Mutational analysis of an antibody Fv modelled against CcmL

The starting design was an antibody Fv directed at the carbon dioxide concentrating mechanism protein CcmL from Eubacteriales. All structures and binding effects described here were computed, not measured.

Target sequence: MLLGQVAGKVWATKKSPALTGQAFLTVRVGERLLVCADCVGAGEGETVLVATGGAARVAAGAELPIDAAIVGILDES

Starting design: VH: EVQLVESGGGLVKPGGSLKLSCAASGFTFGSYYQSWVRQSPEKRLEWVAEVTAYAGLTYYPDTLTGRFTISRDNAKNTLYLEMTSLRSEDTAMYYCASSDDTIDYWGQGTLVTVSA VL: DIVMTQSPSSLAVSVGEKVTMSCRSSQSSSYSSLLRLAIAWFQQKPGQSPKMLIYWGSNRASGVPDRFTGSGSGTDFTLTISSVQAEDLAVYYCKQNFSTYTFGGGTKLEIK

Binder residues carry the prefix H: (heavy chain) or L: (light chain), and target residues have none. Numbering is sequential along each chain.

In the starting model, CDR-H2 surrounded Asp67 with hydrogen bonds, CDR-H3 lay against Thr52 to Ala55, and H:Glu50 formed a salt bridge with Arg32. The light chain covered both ends of the target sequence, including Met1, Leu3 and Leu74 to Glu76. Each design was compared with the parent sequence, the best design to that point, and its mutations were kept only where stated.

1. With H:tyrosine 33 to tryptophan and L:asparagine 97 to aspartate, the modelled interface improved. In CDR-H1, the larger ring kept the contact with Thr52 and the hydrogen bond to the Asp67 backbone, and also reached hydrophobic Leu34. In CDR-L3, L:Asp97 settled against Leu2. Either mutation may have contributed, and both were kept.

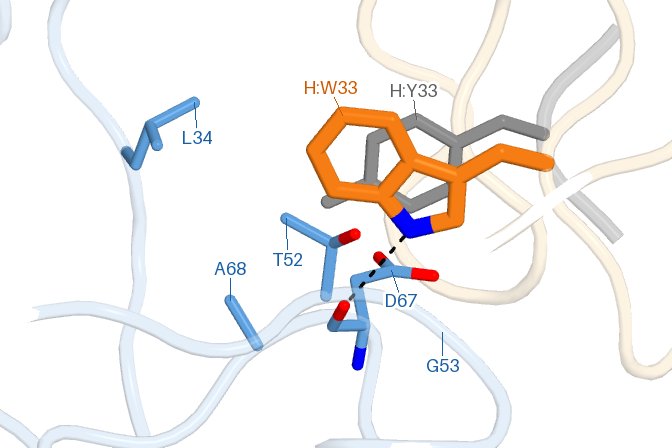
H:tyrosine 33 to tryptophan near Leu34, Thr52 and Asp67, with the old side chain gray, the new one orange and target residues blue. Throughout, dashed lines are the polar contacts of just the one model drawn; some don't hold up in repeat predictions, and the text doesn't count them.

2. H:aspartate 100 to serine with L:aspartate 97 to leucine was predicted to diminish binding sharply. No reliable complex emerged. In the parent sequence, H:Asp100 of CDR-H3 hydrogen-bonded to the backbone of Gly54 and Ala55, a role that a short, neutral serine might fill poorly.

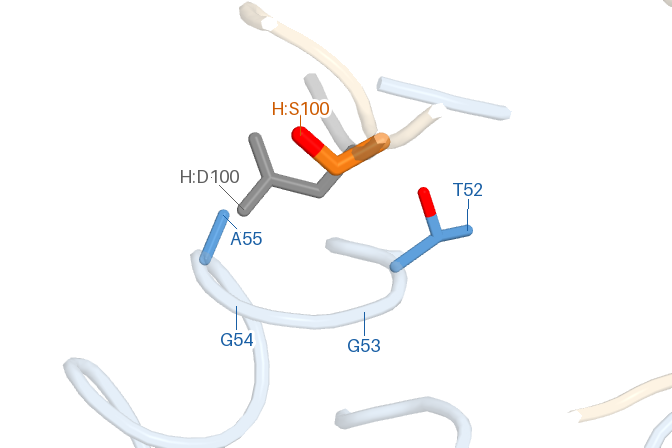
H:aspartate 100 to serine near Gly53, Gly54 and Ala55.

3. After H:alanine 53 to isoleucine and L:tyrosine 31 to histidine, predicted affinity was lower. H:Ile53 preserved the backbone hydrogen bond to Asp67. The smaller histidine in CDR-L1 still touched Thr47, but lost the hydrogen bond to it and the packing against Leu3 and Glu76, a plausible cause of the decline.

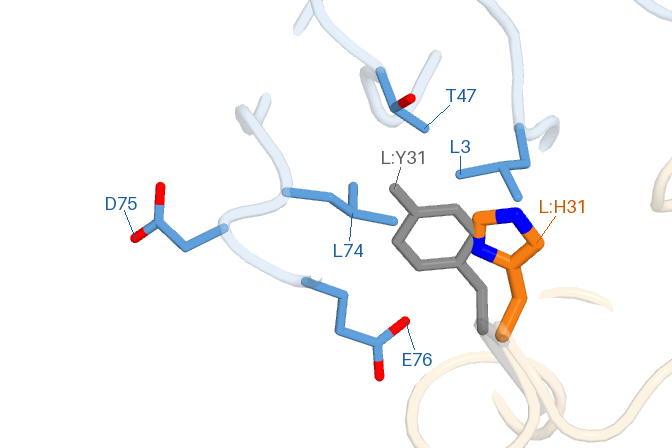
L:tyrosine 31 to histidine beside Leu3, Thr47 and Glu76.

4. Combining H:alanine 55 to glycine, H:aspartate 100 to lysine and L:phenylalanine 98 to tyrosine was predicted to be strongly deleterious. The Fv could not be placed with confidence. Lysine cannot accept hydrogen bonds from the target backbone as aspartate can, although the other mutations may also have mattered.

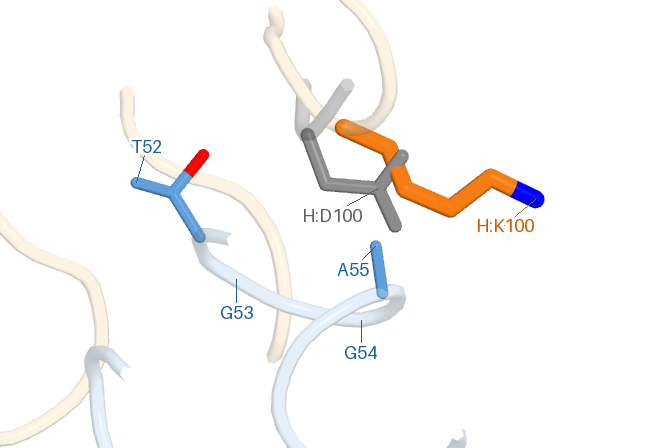
H:aspartate 100 to lysine near Gly53, Gly54 and Ala55.

5. Together, H:serine 31 to lysine, H:alanine 55 to leucine, L:leucine 34 to alanine and L:alanine 38 to leucine were predicted to boost binding. L:Leu38 in CDR-L1 rested against Met1, Leu2 and Leu3, where alanine had only grazed Met1, and H:Leu55 in CDR-H2 reached Val35. H:Lys31 and L:Ala34 kept their predecessors' contacts. The added hydrophobic packing probably outweighed a lost backbone hydrogen bond between L:Leu37 and Met1. This design became the parent sequence.

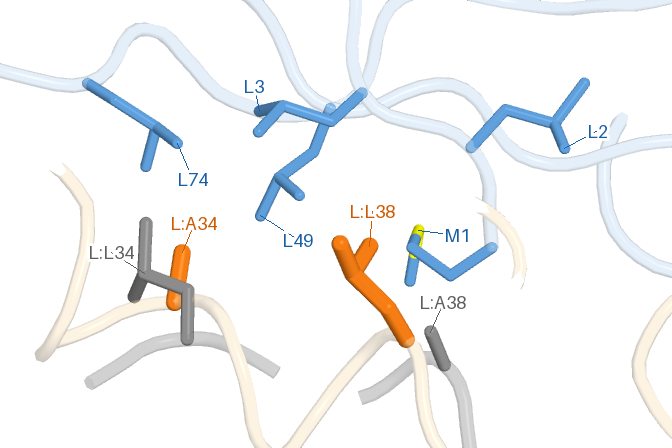
L:alanine 38 to leucine and L:leucine 34 to alanine, with Met1, Leu2, Leu3 and Leu74.

6. H:tyrosine 54 to phenylalanine with L:phenylalanine 98 to tyrosine was predicted to be neutral. The CDR-H2 ring still lay on Pro65 and Ile66, and the CDR-L3 ring on Leu3, suggesting that neither hydroxyl mattered much.

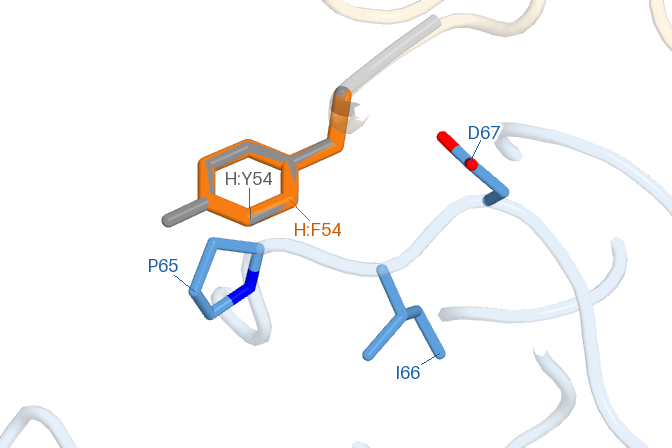
H:tyrosine 54 to phenylalanine beside Pro65, Ile66 and Asp67.

7. A design carrying H:leucine 57 to methionine, H:aspartate 100 to asparagine and L:serine 99 to asparagine was less likely to bind, by the model. Despite its similar shape, H:Asn100 lost the hydrogen bonds to Gly54 and Ala55, suggesting that the backbone at this helix start prefers a carboxylate. H:Met57 remained peripheral, and new contacts from L:Asn99 to Gly30 and Arg32 did not compensate.

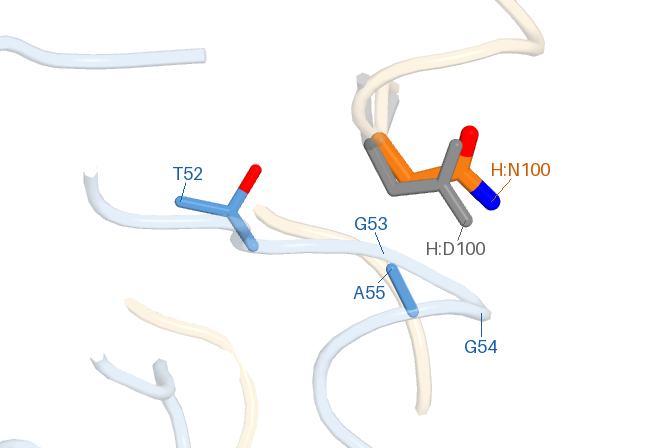
H:aspartate 100 to asparagine near Gly53, Gly54 and Ala55.

8. With H:tyrosine 54 to phenylalanine and L:leucine 38 to phenylalanine, the modelled interface deteriorated. Both positions kept their contacts and L:Phe38 added Leu49, so the contacts did not explain the result. Because H:Phe54 had been tolerated in design 6, a poor fit of the rigid L:Phe38 ring seemed the likelier cause.

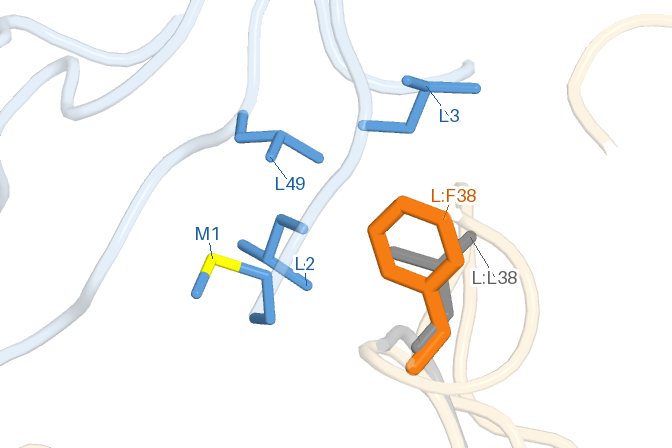
L:leucine 38 to phenylalanine among Met1, Leu2, Leu3 and Leu49.

9. L:leucine 37 to arginine and L:leucine 38 to proline gave much lower predicted affinity. The arginine found no stable partner, while the proline lost Leu2 and Leu3 and scarcely reached Met1. Uncovering this hydrophobic patch was probably costly.

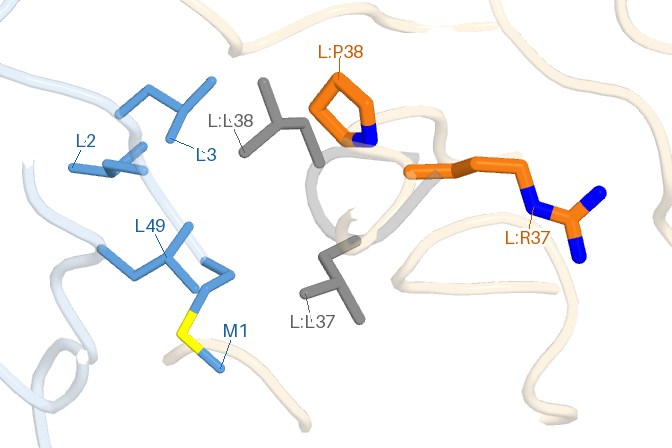
L:leucine 37 to arginine and L:leucine 38 to proline, with Met1, Leu2, Leu3 and Leu49.

10. H:leucine 55 to phenylalanine, H:tyrosine 59 to glutamate and L:leucine 37 to phenylalanine left predicted affinity about the same. H:Phe55 kept the leucine's contacts, H:Glu59 hydrogen-bonded to the backbone of Glu31 instead of Leu33, and L:Phe37 met Leu49. Elsewhere, new contacts with Met1 may have offset the loss of those between L:Tyr101 and Arg32.

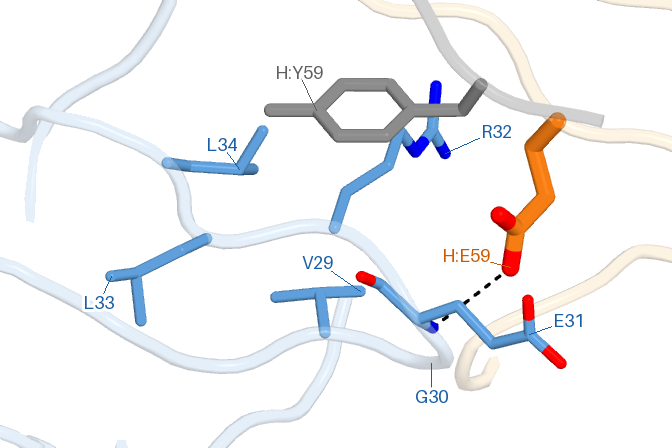
H:tyrosine 59 to glutamate beside Glu31, Arg32, Leu33 and Leu34.

11. The combination of H:tryptophan 33 to aspartate, H:aspartate 100 to threonine, L:serine 33 to isoleucine and L:threonine 100 to phenylalanine was predicted to be deleterious. The Fv adopted a different pose, with L:Ile33 on Ala59 and L:Phe100 on Leu2. H:Asp33 formed a salt bridge with Arg57, but gave up the ring's packing and sat near the like-charged Asp67. H:Thr100 made no lasting contact. The rearrangement obscured individual effects.

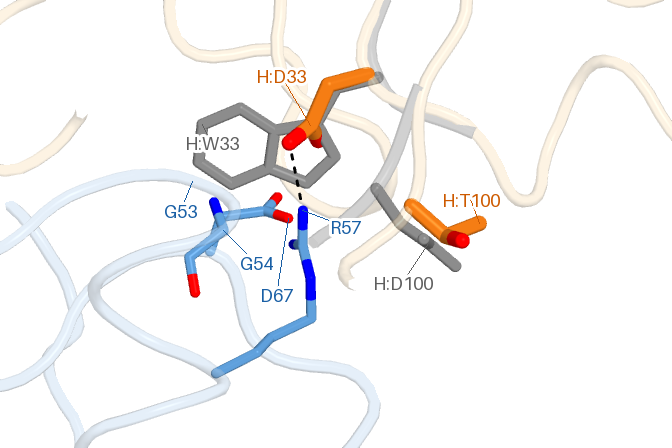
H:tryptophan 33 to aspartate and H:aspartate 100 to threonine near Gly54, Arg57 and Asp67, with the old binder superposed on the new pose.

12. H:tyrosine 54 to asparagine with H:leucine 55 to lysine made the Fv far less likely to bind, by the model. No dependable pose was found. Polar side chains had replaced those covering Pro65, Ile66 and Val35, and presumably suited that nonpolar surface poorly.

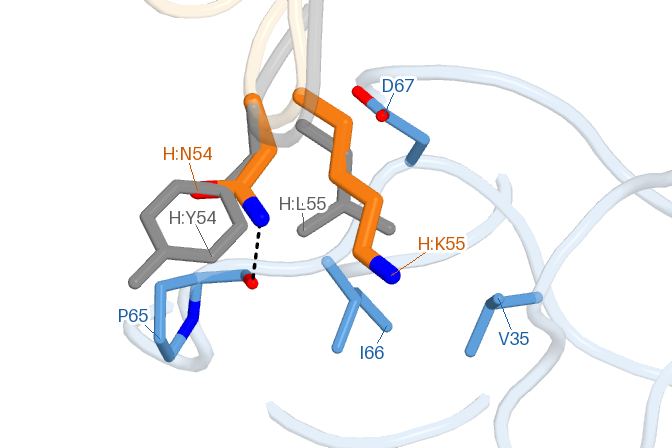
H:tyrosine 54 to asparagine and H:leucine 55 to lysine, with Val35, Pro65, Ile66 and Asp67.

13. After H:tyrosine 54 to arginine and L:leucine 38 to methionine, the modelled interface deteriorated markedly. H:Arg54 retained the tyrosine's contacts but brought a positive charge close to Arg57, while L:Met38 held only Leu3. Repulsion and lost packing may both have contributed.

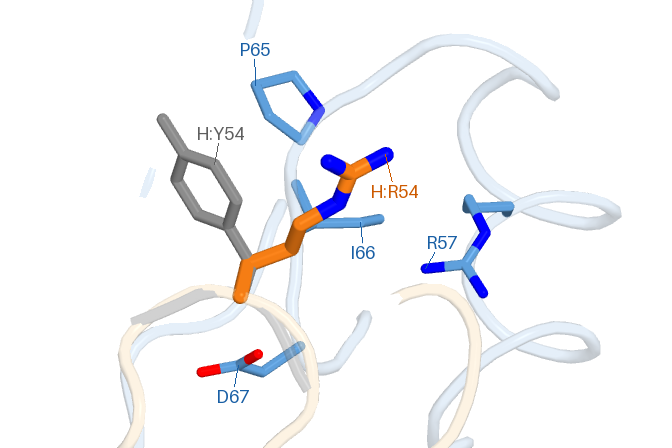
H:tyrosine 54 to arginine near Arg57, Pro65, Ile66 and Asp67.

14. L:serine 33 to asparagine with L:leucine 38 to arginine was predicted to diminish binding greatly. The model gave no trustworthy complex. L:Ser33 had only brushed Ser77, so the more probable cause was a charge introduced where leucine had covered Met1, Leu2 and Leu3.

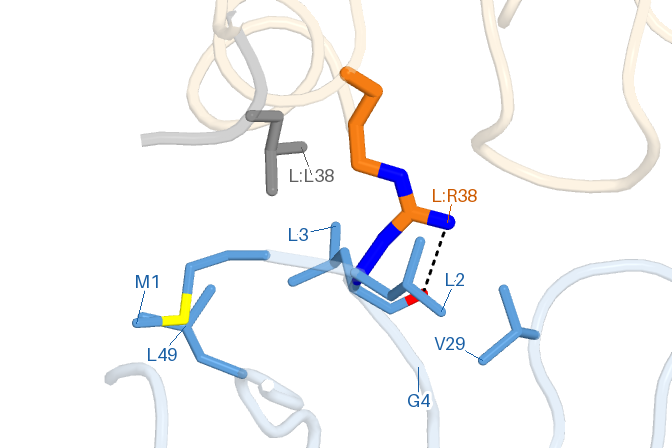
L:leucine 38 to arginine among Met1, Leu2, Leu3 and Leu49.

15. H:glutamine 34 to methionine, H:tyrosine 54 to phenylalanine and L:serine 32 to aspartate were together predicted to be beneficial. H:Phe54 added packing against Asp67 and L:Leu37 against Met1, while CDR-H3 lost some with Ala51 and Gly53. Neither H:Met34 nor L:Asp32 steadily touched the target, and H:Phe54 had brought no gain in design 6, so the contacts left the benefit largely unexplained. All three mutations were carried forward.

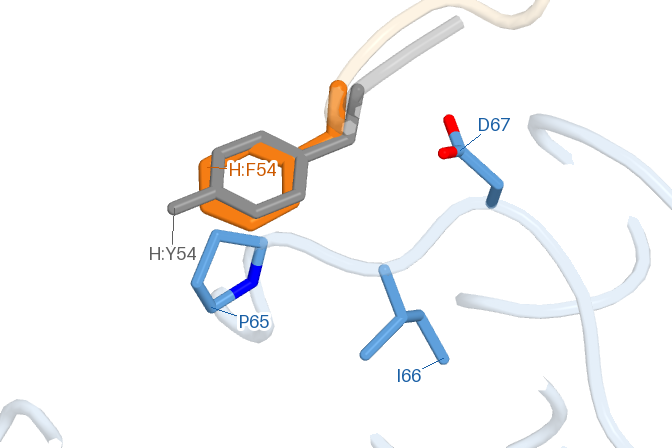
H:tyrosine 54 to phenylalanine with Pro65, Ile66 and Asp67.

16. With H:isoleucine 103 to glutamate and L:serine 30 to lysine, predicted affinity was higher. L:Lys30 in CDR-L1 kept the backbone hydrogen bonds to Ser77 and added a salt bridge with Glu76, and L:Asp32 gained a backbone hydrogen bond to Ser77. H:Glu103 in CDR-H3 had no steady target partner, so the new charge pair was the more evident explanation. Both mutations entered the parent sequence.

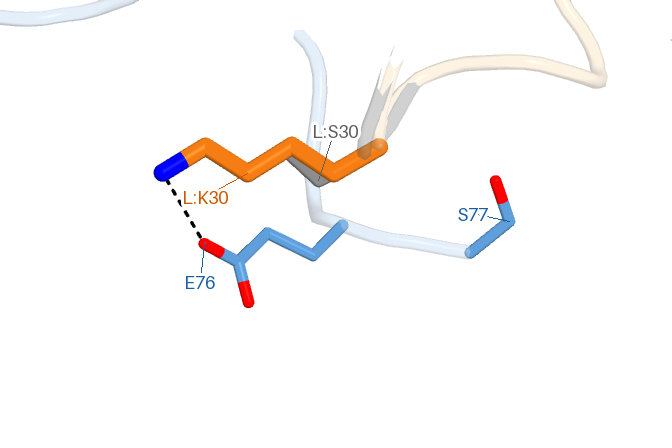
L:serine 30 to lysine beside Glu76 and Ser77.

17. H:tryptophan 33 to tyrosine, H:alanine 53 to glycine and H:phenylalanine 54 to tyrosine lowered predicted affinity substantially. H:Tyr33 touched Gly53 instead of Leu34, and H:Tyr54 packed against Arg57 instead of Asp67, but the hydrogen bonds to Asp67 survived. These shifts seemed small for so large a decline, and glycine may also have loosened CDR-H2.

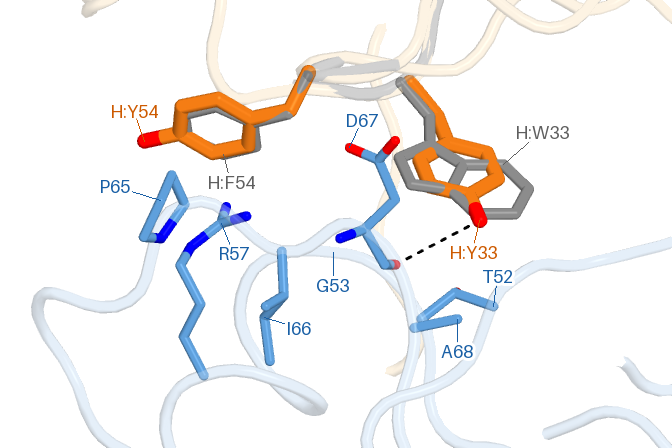
H:phenylalanine 54 to tyrosine and H:tryptophan 33 to tyrosine, with Thr52, Arg57, Pro65 and Asp67.

18. H:tryptophan 33 to glutamine with H:alanine 53 to lysine was predicted to be severely deleterious. The binding mode was left uncertain. Glutamine removed the ring that had spanned Leu34, Thr52 and Asp67, and lysine may have crowded the loop around Asp67.

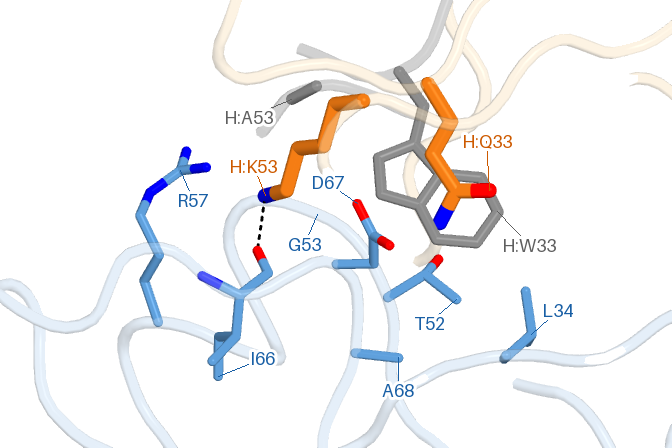
H:tryptophan 33 to glutamine and H:alanine 53 to lysine, with Leu34, Thr52, Arg57 and Asp67.

Design 16 was the best overall, with a confidently modelled interface and far higher predicted affinity than the starting design.

Final design: VH: EVQLVESGGGLVKPGGSLKLSCAASGFTFGKYWMSWVRQSPEKRLEWVAEVTAFLGLTYYPDTLTGRFTISRDNAKNTLYLEMTSLRSEDTAMYYCASSDDTEDYWGQGTLVTVSA VL: DIVMTQSPSSLAVSVGEKVTMSCRSSQSSKYDSALRLLIAWFQQKPGQSPKMLIYWGSNRASGVPDRFTGSGSGTDFTLTISSVQAEDLAVYYCKQDFSTYTFGGGTKLEIK

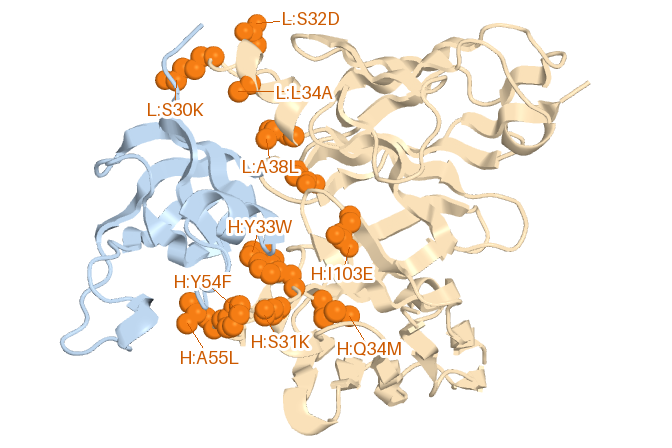
The final complex, with the target pale blue, the binder pale orange and side chains that differ from the start as orange spheres.

On the heavy chain, the predictions favored hydrogen-bond anchors flanked by nonpolar packing. CDR-H2 held Asp67 through H:Thr52 and the backbone of H:Ala53 to H:Leu55, with an aromatic ring at H:54 over Pro65 and Ile66 and a sizeable hydrophobic side chain at H:55 on Val35. Tryptophan was preferred at H:33, and aspartate at H:100 facing the Gly54 backbone. H:Glu50 and H:Asp101 engaged Arg32 and Thr52, respectively, but were never varied.

On the light chain, the predictions favored leucine at L:38 against the hydrophobic N terminus, tyrosine at L:31 beside Thr47, and lysine at L:30 opposite Glu76. Every design changed several residues, so these assignments remain inferences. The model disfavored designs that replaced H:Asp100, H:Trp33 or H:Ala53, put nonaromatic polar side chains at H:54 and H:55, or exchanged L:Leu38 for arginine, proline or even phenylalanine or methionine.